# Side-chain substitutions in a nanobody against a Rhodococcus DUF3263 protein

The site on this Rhodococcus DUF3263 domain-containing protein posed a mixed chemical problem. Its helices exposed aliphatic and methionine side chains among basic residues, next to a polar, arginine-rich loop. A binder had to cover the nonpolar surface without leaving the neighbouring charges and amides short of partners.

Target sequence: MDLHEKDMLAFARTWQPYGGNDDQILPEFGISEPTFYQRVLALLARPRTVGLGDEERKALITFCMAKLREYGYPQRDRPGMTRQRAIRHS

Starting nanobody: EVQLVESGGGLVQPGGSLTLSCAASGSISRSDILAWYRQAPGKKRELVAGIMGGDITDYADSVKGRFTISRDNAKNSVYLQMNSLRAEDTAVYYCAVVDLEDDDYTHWGQGTLVTVSS

Modelled complex:
């Protein structure tokens, strides 16, 4: 996990008990709220890594899912642009 | 590409139960969110339930305790068990796959109608 990803995860961990700090996401990270929560959720979906207990990981996943439920999952509004699906291990 | 086919919709009385099924074809990652959305006439489509991994779930407040999402990876399928159905649950229900690795891409099924009426 690189330093930028660590900062995003730390921000989510800090503010989750207070319902988030969504107004600060764009200033801190330069991305929208739906994009932020999608990326944190992708980090949390990786195989378990050091520094995060099972209960906190589950709580953060549930929190991010609830945020994405509220905001809607991100849509890229770039007409005429199609991205190929990333290669993924399933 | 992923194709999603919903089934199990129908007419049911208030207090009744239905099970919705969604069969997926194509590749689905363990990190994708499998979800059910619904859209009632004249309303915005809303997320009803989501599942990530195999057991990490989220539910809209309006359905919590009554609906259960589950996933069968061997069958490449997701289910929505709906209990204690109410008139306000009447909607077209859509299965969806949310690709966490692509910011702008959600795959949708065609929808299945659920009508709760006496």
């Amino acid at each position: 996990m690189d330093l930028h990803e660590k900062d995003m995860l730390a921000f989510a961990r800090t503010w989750q008990p207070y319902g988030g700090n969504d107004d600060q996401i764009l200033p801190e990270f330069g991305i929208s709220e739906p994009t932020f929560y999608q990326r944190v959720l992708a980090l949390l979906a990786r195989p378990r890594t050091v520094g995060l207990g099972d209960e906190e990981r589950k709580a953060l996943i549930t929190f991010c899912m609830a945020k994405l439920r509220e905001y809607g999952y991100p849509q890229r509004d770039r007409p005429g642009m199609t991205r190929q699906r990333a290669i993924r291990h399933s | 590409e992923v194709q999603l086919v919903e089934s199990g919709g129908g007419l049911v009385q208030p207090g009744g139960s239905l099970t919705l099924s969604c069969a997926a074809s194509g590749s689905i990652s363990r990190s994708d969110i499998l979800a059910w959305y619904r859209q009632a006439p004249g309303k915005k489509r809303e997320l009803v339930a989501g599942i990530m991994g195999g057991d990490i779930t989220d539910y809209a407040d309006s359905v919590k305790g009554r609906f259960t999402i589950s996933r069968d990876n061997a069958k490449n399928s997701v289910y929505l068990q709906m209990n204690s159905l109410r008139a306000e649950d009447t909607a077209v229900y859509y299965c969806a796959v949310v690709d966490l690795e692509d910011d702008d891409y959600t795959h949708w099924g065609q929808g299945t109608l659920v009508t709760v009426s006496s």

All structures and binding outcomes here were computed, not measured. Numbering is sequential along each chain and follows no antibody scheme.

In the starting model, binder Ile33, Met52, Ile56, Val98 and Leu100 covered a patch that included target Leu41, Ile61, Met65 and Tyr73. Binder Asp58 and Asp103 formed salt bridges with target Arg69 and Arg76, respectively. Each mutant was made from, and compared with, the best nanobody so far, called the reference.

## 1. Gly50 to Ile

Next to the reference, the Gly50 to Ile mutant was predicted to bind far worse. This CDR2 glycine had only grazed target Met65, and with isoleucine the complex could not be modelled reliably. There was probably no room for a branched side chain.

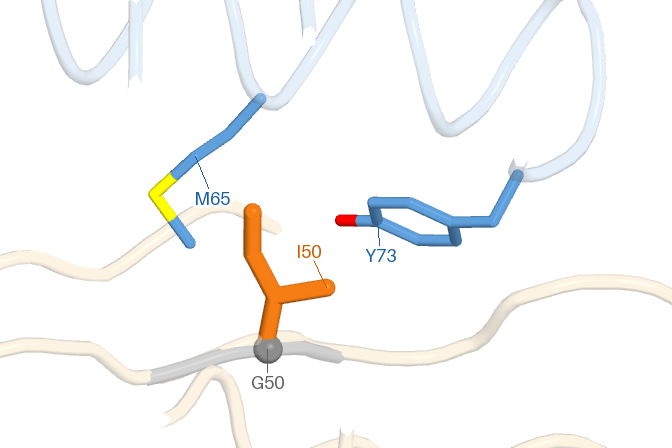
Gly50 to Ile overlaid on the reference pose near target Met65 and Tyr73, with the old side chain gray, the new one orange and target residues blue. The close-ups each come from a single predicted structure, whose polar contacts are dashed; only those that persist from model to model count as bonds in the text.

## 2. Thr57 to Ser

With Thr57 to Ser in place, the target was engaged about as well as by the reference, according to the prediction. This CDR2 position lost its glancing contacts with target Thr62 and Met65, and the pose shifted. The threonine methyl apparently contributed little, and the reference stood.

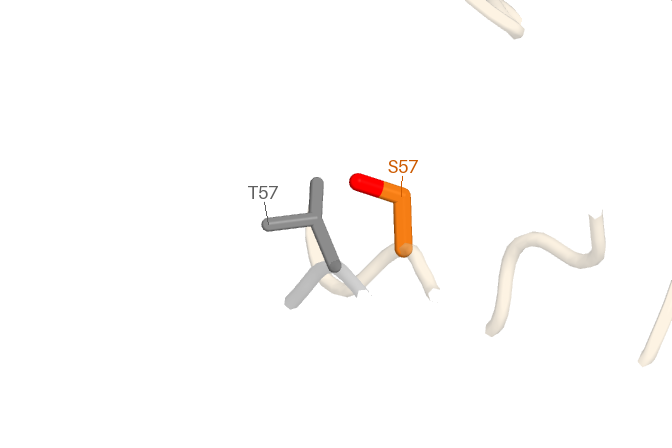
Thr57 to Ser, with no target residue close enough to draw.

## 3. Asp58 to Arg

The Asp58 to Arg mutant behaved in the model as a severely compromised binder. The CDR2 aspartate had lain against target Met65 and Arg69, pairing with the latter's charge, whereas arginine gave no dependable pose. A long cation facing another cation was the likely problem.

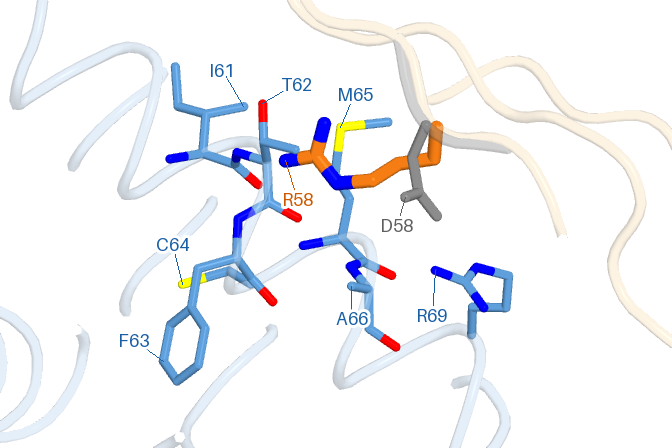
Asp58 to Arg overlaid on the reference pose, with target residues including Thr62, Met65, Ala66 and Arg69.

## 4. Tyr59 to Asp and Asp102 to Asn

Computed binding for Tyr59 to Asp with Asp102 to Asn was essentially unaltered. CDR2 residue 59 kept its hydrogen bond to target Arg69, which ran through the binder backbone and needed no ring. CDR3 residue 102 lost a marginal contact with target Arg83, and binder Lys64 came near the like charge of target Arg69. Neither substitution was kept.

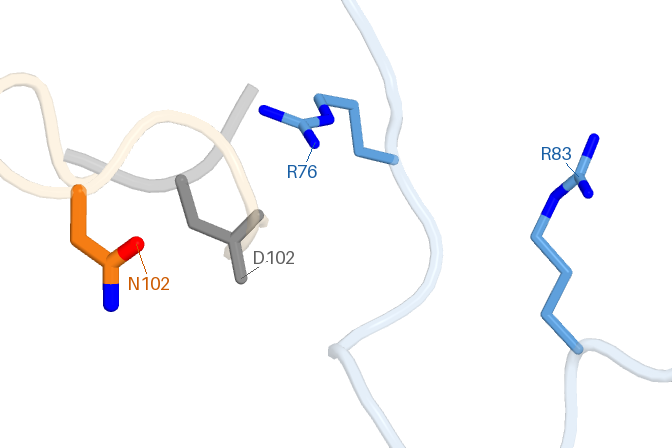
Asp102 to Asn, with target Arg76 and Arg83.

## 5. Val98 to Met and Glu101 to Asp

Carrying Val98 to Met and Glu101 to Asp, the nanobody was expected to outbind the reference. In CDR3, methionine rested against target Tyr73 as valine had, while residue 101 exchanged a light touch on target Gln38 for one on Ala42. The flexible methionine may have fitted the ring better, but neither substitution was tested alone. Both entered the new reference.

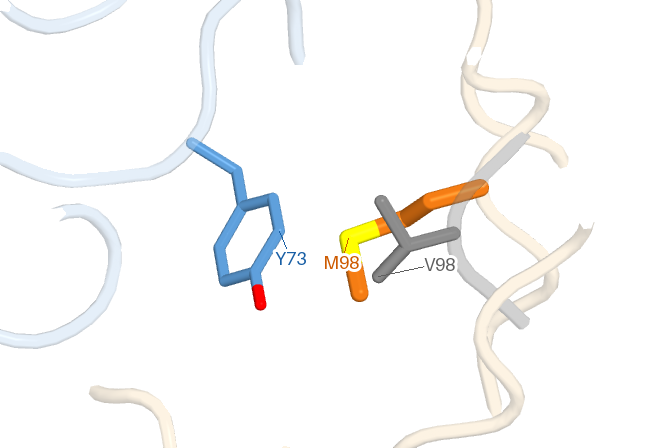
Val98 to Met, with target Tyr73.

## 6. Met98 to Gln

For predicted binding, Met98 to Gln was neutral. Glutamine stayed against target Tyr73 and added a hydrogen bond to target Gln38. Binder Ile56 reached target Lys58, while binder Leu47 left target Tyr73. The new bond may only have repaid the cost of desolvating an amide, and methionine was retained.

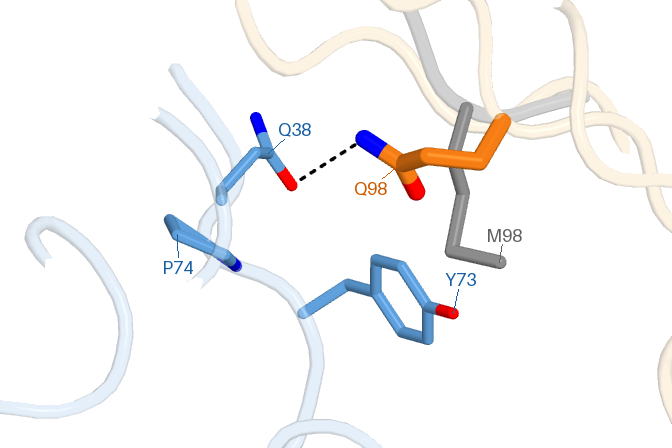
Met98 to Gln, with target Gln38, Tyr73 and Pro74.

## 7. Ile56 to Tyr

Compared with the reference, the Ile56 to Tyr mutant was predicted to bind worse. The CDR2 tyrosine kept isoleucine's contact with target Ile61 and also reached target Lys58, so lost contacts did not explain the decline. A compact aliphatic group may simply have suited that surface better.

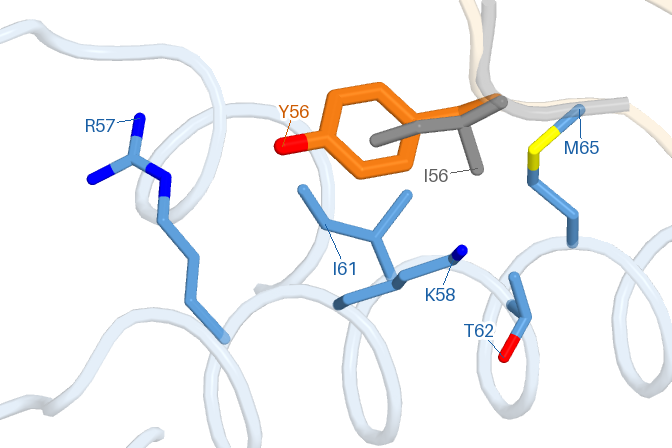
Ile56 to Tyr, with target Arg57, Lys58, Ile61, Thr62 and Met65.

## 8. Asp58 to Glu and Asp102 to Ala

With Asp58 to Glu and Asp102 to Ala in place, modelled engagement was far poorer than for the reference. No reliable pose emerged. Binder Asp102 had lacked a steady partner, so suspicion fell on position 58. Glutamate preserved the charge, but its extra methylene may have spoiled the fit against target Met65 and Arg69.

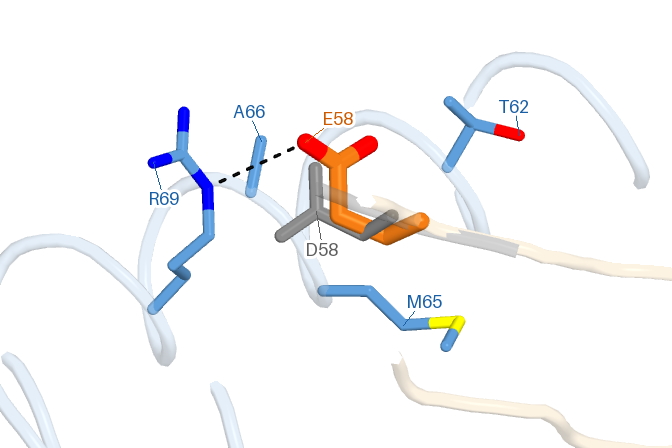
Asp58 to Glu, with target Thr62, Met65, Ala66 and Arg69.

## 9. Leu100 to Phe and Tyr105 to Asp

The mutant combining Leu100 to Phe and Tyr105 to Asp was modelled as a much weaker binder. Phenylalanine kept the CDR3 leucine's contacts with target Gln38, Leu41 and Ala42 and added Tyr73. However, the pose shifted, and binder Asp58 lost its packing against target Arg69. Residue 105 had no stable contact in either form, so the ring at 100 may have displaced the binder, although the two effects were not separated.

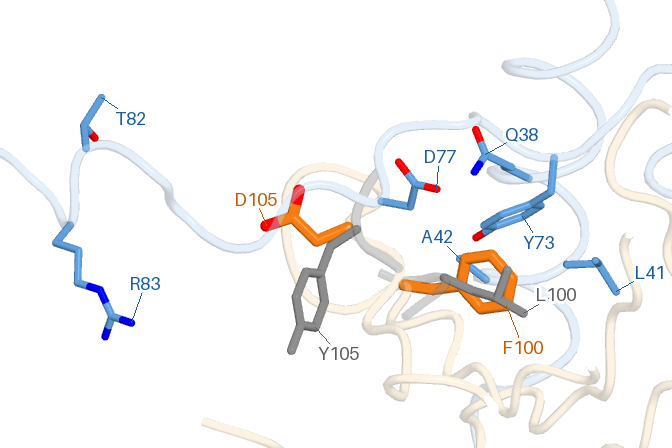
Leu100 to Phe and Tyr105 to Asp, with target residues including Gln38, Leu41, Ala42 and Tyr73.

## 10. Leu100 to Tyr and Asp104 to Gln

Much weaker binding was computed for Leu100 to Tyr with Asp104 to Gln. Tyrosine held target Gln38 but lost Leu41 and Ala42. Also in CDR3, glutamine stayed against target Pro74 without the aspartate's hydrogen bond to Gln38. In the shifted pose, binder Ile33 left target Leu41, and a new bond from binder Thr106 to the target Pro74 backbone evidently did not compensate. Either substitution could have been responsible.

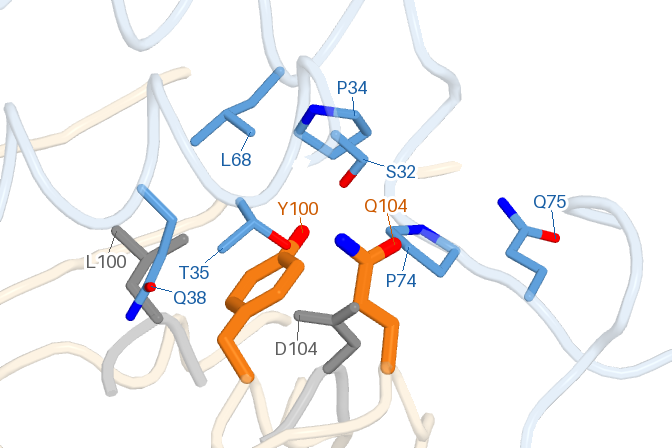
Leu100 to Tyr and Asp104 to Gln, with target residues including Gln38, Leu68, Pro74 and Gln75.

## 11. Asp103 to Glu

With Asp103 to Glu included, the nanobody was expected to track the reference closely. In this reference the CDR3 aspartate only brushed target Gln38. The pose shifted, glutamate skimmed target Thr35, Gln38, Pro74 and Gln75, and binder Asp104 settled against target Arg76. The extra reach found no firm partner and was not kept.

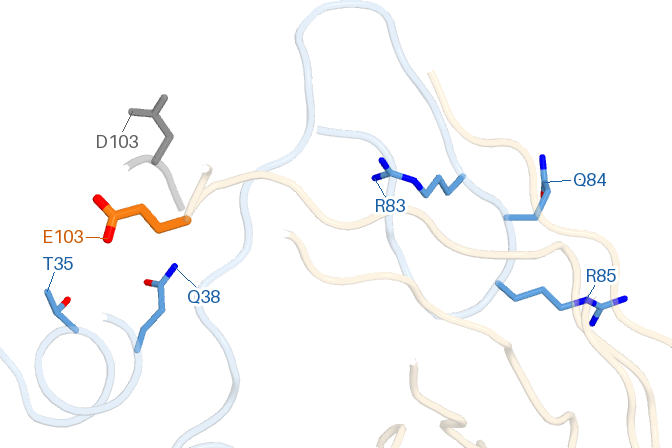
Asp103 to Glu, with target Thr35, Gln38, Arg83, Gln84 and Arg85.

## 12. Ile33 to Leu and Tyr59 to Glu

For predicted binding, Ile33 to Leu with Tyr59 to Glu was detrimental. The CDR1 leucine kept target Met65 and Tyr73 but lost Leu41, and binder residue 59 lost its backbone hydrogen bond to target Arg69. Either loss might have outweighed a new salt bridge between binder Asp104 and target Arg76.

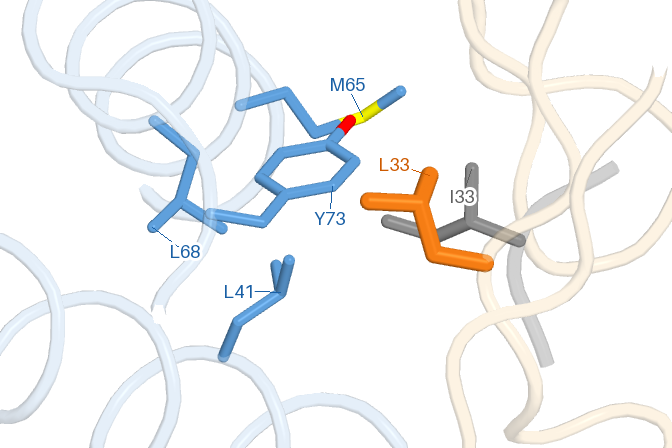
Ile33 to Leu, with target Leu41, Met65, Leu68 and Tyr73.

## 13. Tyr59 to Trp

Next to the reference, the Tyr59 to Trp mutant was predicted to bind far worse. Tyrosine had made the backbone bond to target Arg69, while tryptophan left the binder without a trustworthy placement. Since aspartate had been tolerated here, the bulky indole may have disturbed the local backbone, though the contacts could not show this.

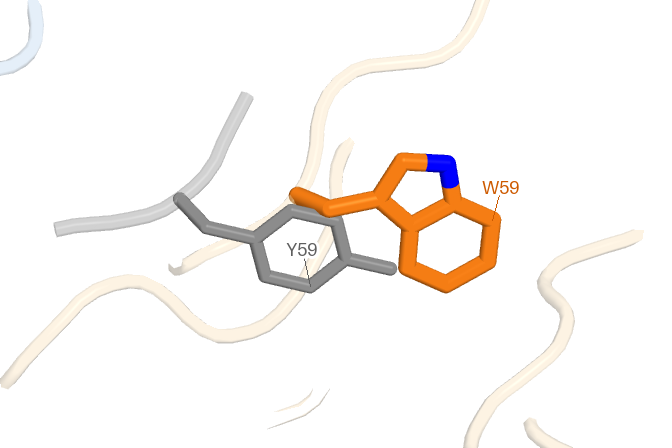
Tyr59 to Trp, with no target residue near enough to draw.

## 14. Asp104 to Asn

With Asp104 to Asn in place, predicted engagement was better than for the reference. Asparagine kept the hydrogen bond to target Gln38 and, as the pose shifted, traded packing on target Pro74 for a main-chain hydrogen bond with Arg76. Binder Tyr37 and Thr106 both reached target Gln75, although binder Ile33 left target Leu41. The neutral amide seemingly let CDR3 lie better along the target loop. This mutant became the reference.

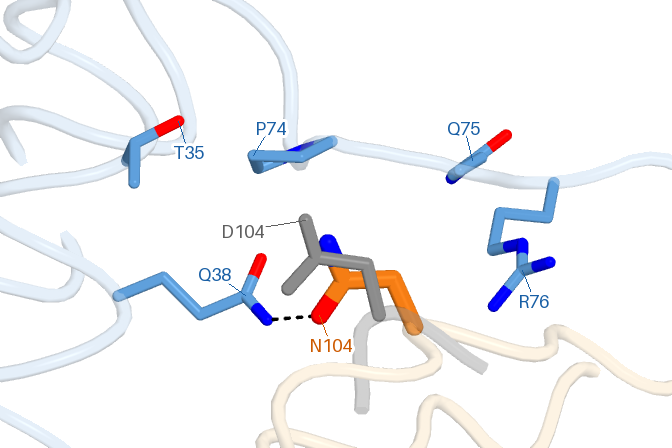
Asp104 to Asn, with target Thr35, Gln38, Pro74, Gln75 and Arg76.

## 15. Gly53 to Met

The Gly53 to Met mutant behaved in the model as an improved binder. The CDR2 glycine had made no lasting contact, whereas methionine lay against target Ala45. Covering more nonpolar surface probably outweighed the lost packing of binder Thr106 on target Gln75. The substitution was carried forward.

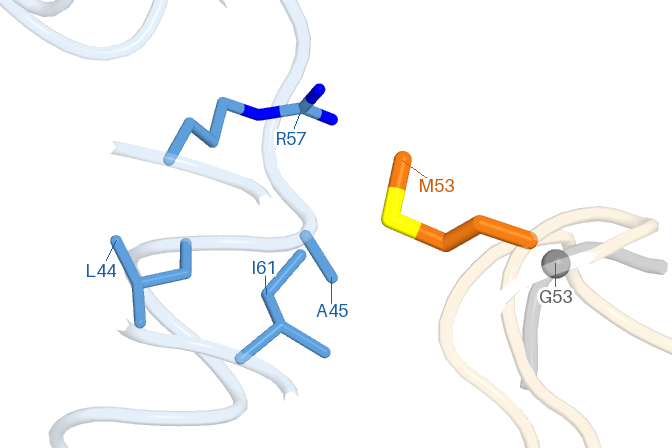
Gly53 to Met, with target Leu44, Ala45, Arg57 and Ile61.

## 16. Arg30 to Asp and Asp58 to Ile

Far weaker binding was computed for Arg30 to Asp with Asp58 to Ile. No credible pose remained. The CDR1 arginine had hydrogen-bonded to the target Ala45 backbone, despite lying near target Arg57. Isoleucine could not replace the salt bridge to target Arg69, a plausible cause given the other results at position 58, but losing the binder's arginine may also have mattered.

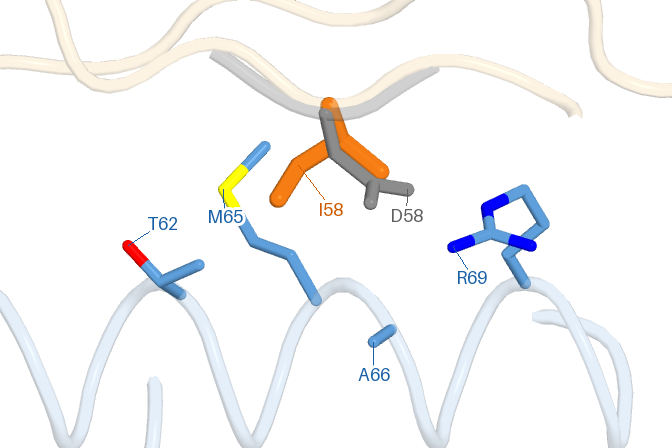
Asp58 to Ile overlaid on the reference pose, with target Thr62, Met65, Ala66 and Arg69.

## 17. Asp102 to Lys

Carrying Asp102 to Lys, the nanobody was expected to bind much like the reference. Neither side chain touched the target consistently, and tolerance of a charge reversal suggested that this CDR3 position faced solvent. Aspartate stayed.

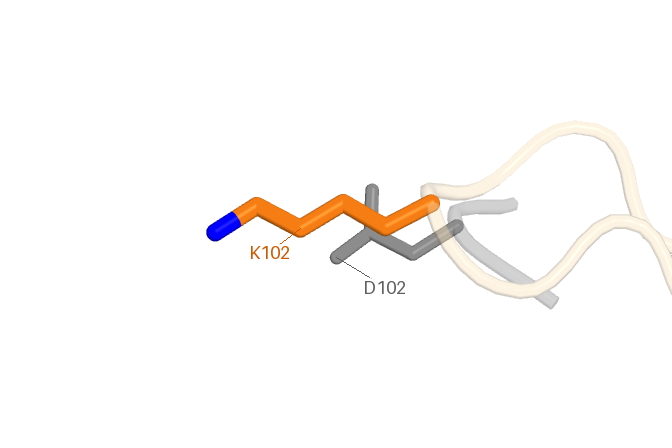
Asp102 to Lys, with no target residue within drawing range.

## 18. Leu100 to Phe and Tyr105 to Asn

For predicted binding, Leu100 to Phe with Tyr105 to Asn was strongly detrimental. Phenylalanine gained target Leu68 and Tyr73 but left Ala42. Binder Tyr105 had by now lain along target Arg76 to Pro79, where asparagine offered only a hydrogen bond to Arg76. Binder Asn104 and Thr106 also lost their main-chain bonds to that arginine. Loosening of this pairing, through either substitution, probably outweighed the packing gained on the helices.

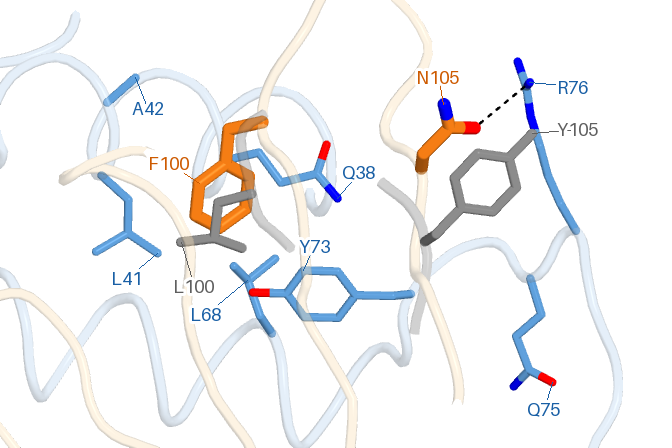
Leu100 to Phe and Tyr105 to Asn, with target residues including Gln38, Leu41, Leu68, Tyr73 and Arg76.

## What the target wants from a binder

The best design was mutant 15, which combined Gly53 to Met, Val98 to Met, Glu101 to Asp and Asp104 to Asn. It was predicted to bind far better than the start, with a confidently modelled interface.

Final nanobody: EVQLVESGGGLVQPGGSLTLSCAASGSISRSDILAWYRQAPGKKRELVAGIMMGDITDYADSVKGRFTISRDNAKNSVYLQMNSLRAEDTAVYYCAVMDLDDDNYTHWGQGTLVTVSS

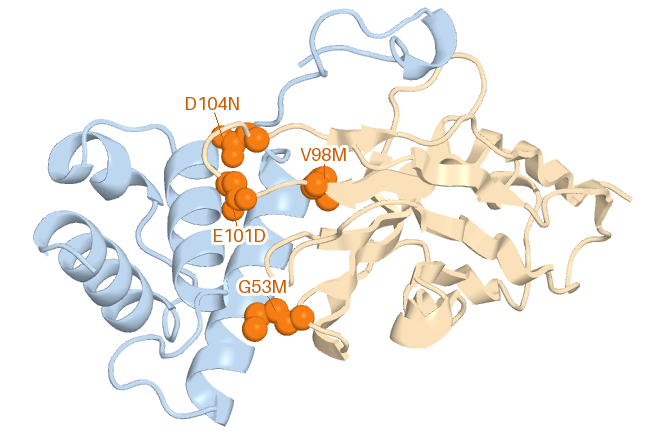
The final complex, with the target pale blue, the binder pale orange and side chains that differ from the start as orange spheres.

Over the target's nonpolar patch, the predictions favored hydrophobic, non-aromatic side chains: binder Ile33 and Met98 on target Tyr73, Met52 and Met53 around target Ala45, Ile56 on target Ile61, and Leu100 on target Leu41 and Ala42. Glutamine served equally at 98. Opposite target Arg69 they favored the short carboxylate of binder Asp58, and every mutant that replaced it fared far worse.

Along the target loop, they favored main-chain pairing of binder Asn104 and Thr106 with target Arg76, with a small neutral amide at 104 and the binder's Tyr105 ring alongside. Binder positions 57, 102 and 103 tolerated the substitutions tried.

The predictions argued against isoleucine at binder position 50, tyrosine at 56 and tryptophan at 59. They also disfavored aromatic rings at 100, although that evidence came only from double mutants. Reaching more of the target with a larger side chain did not by itself improve predicted binding.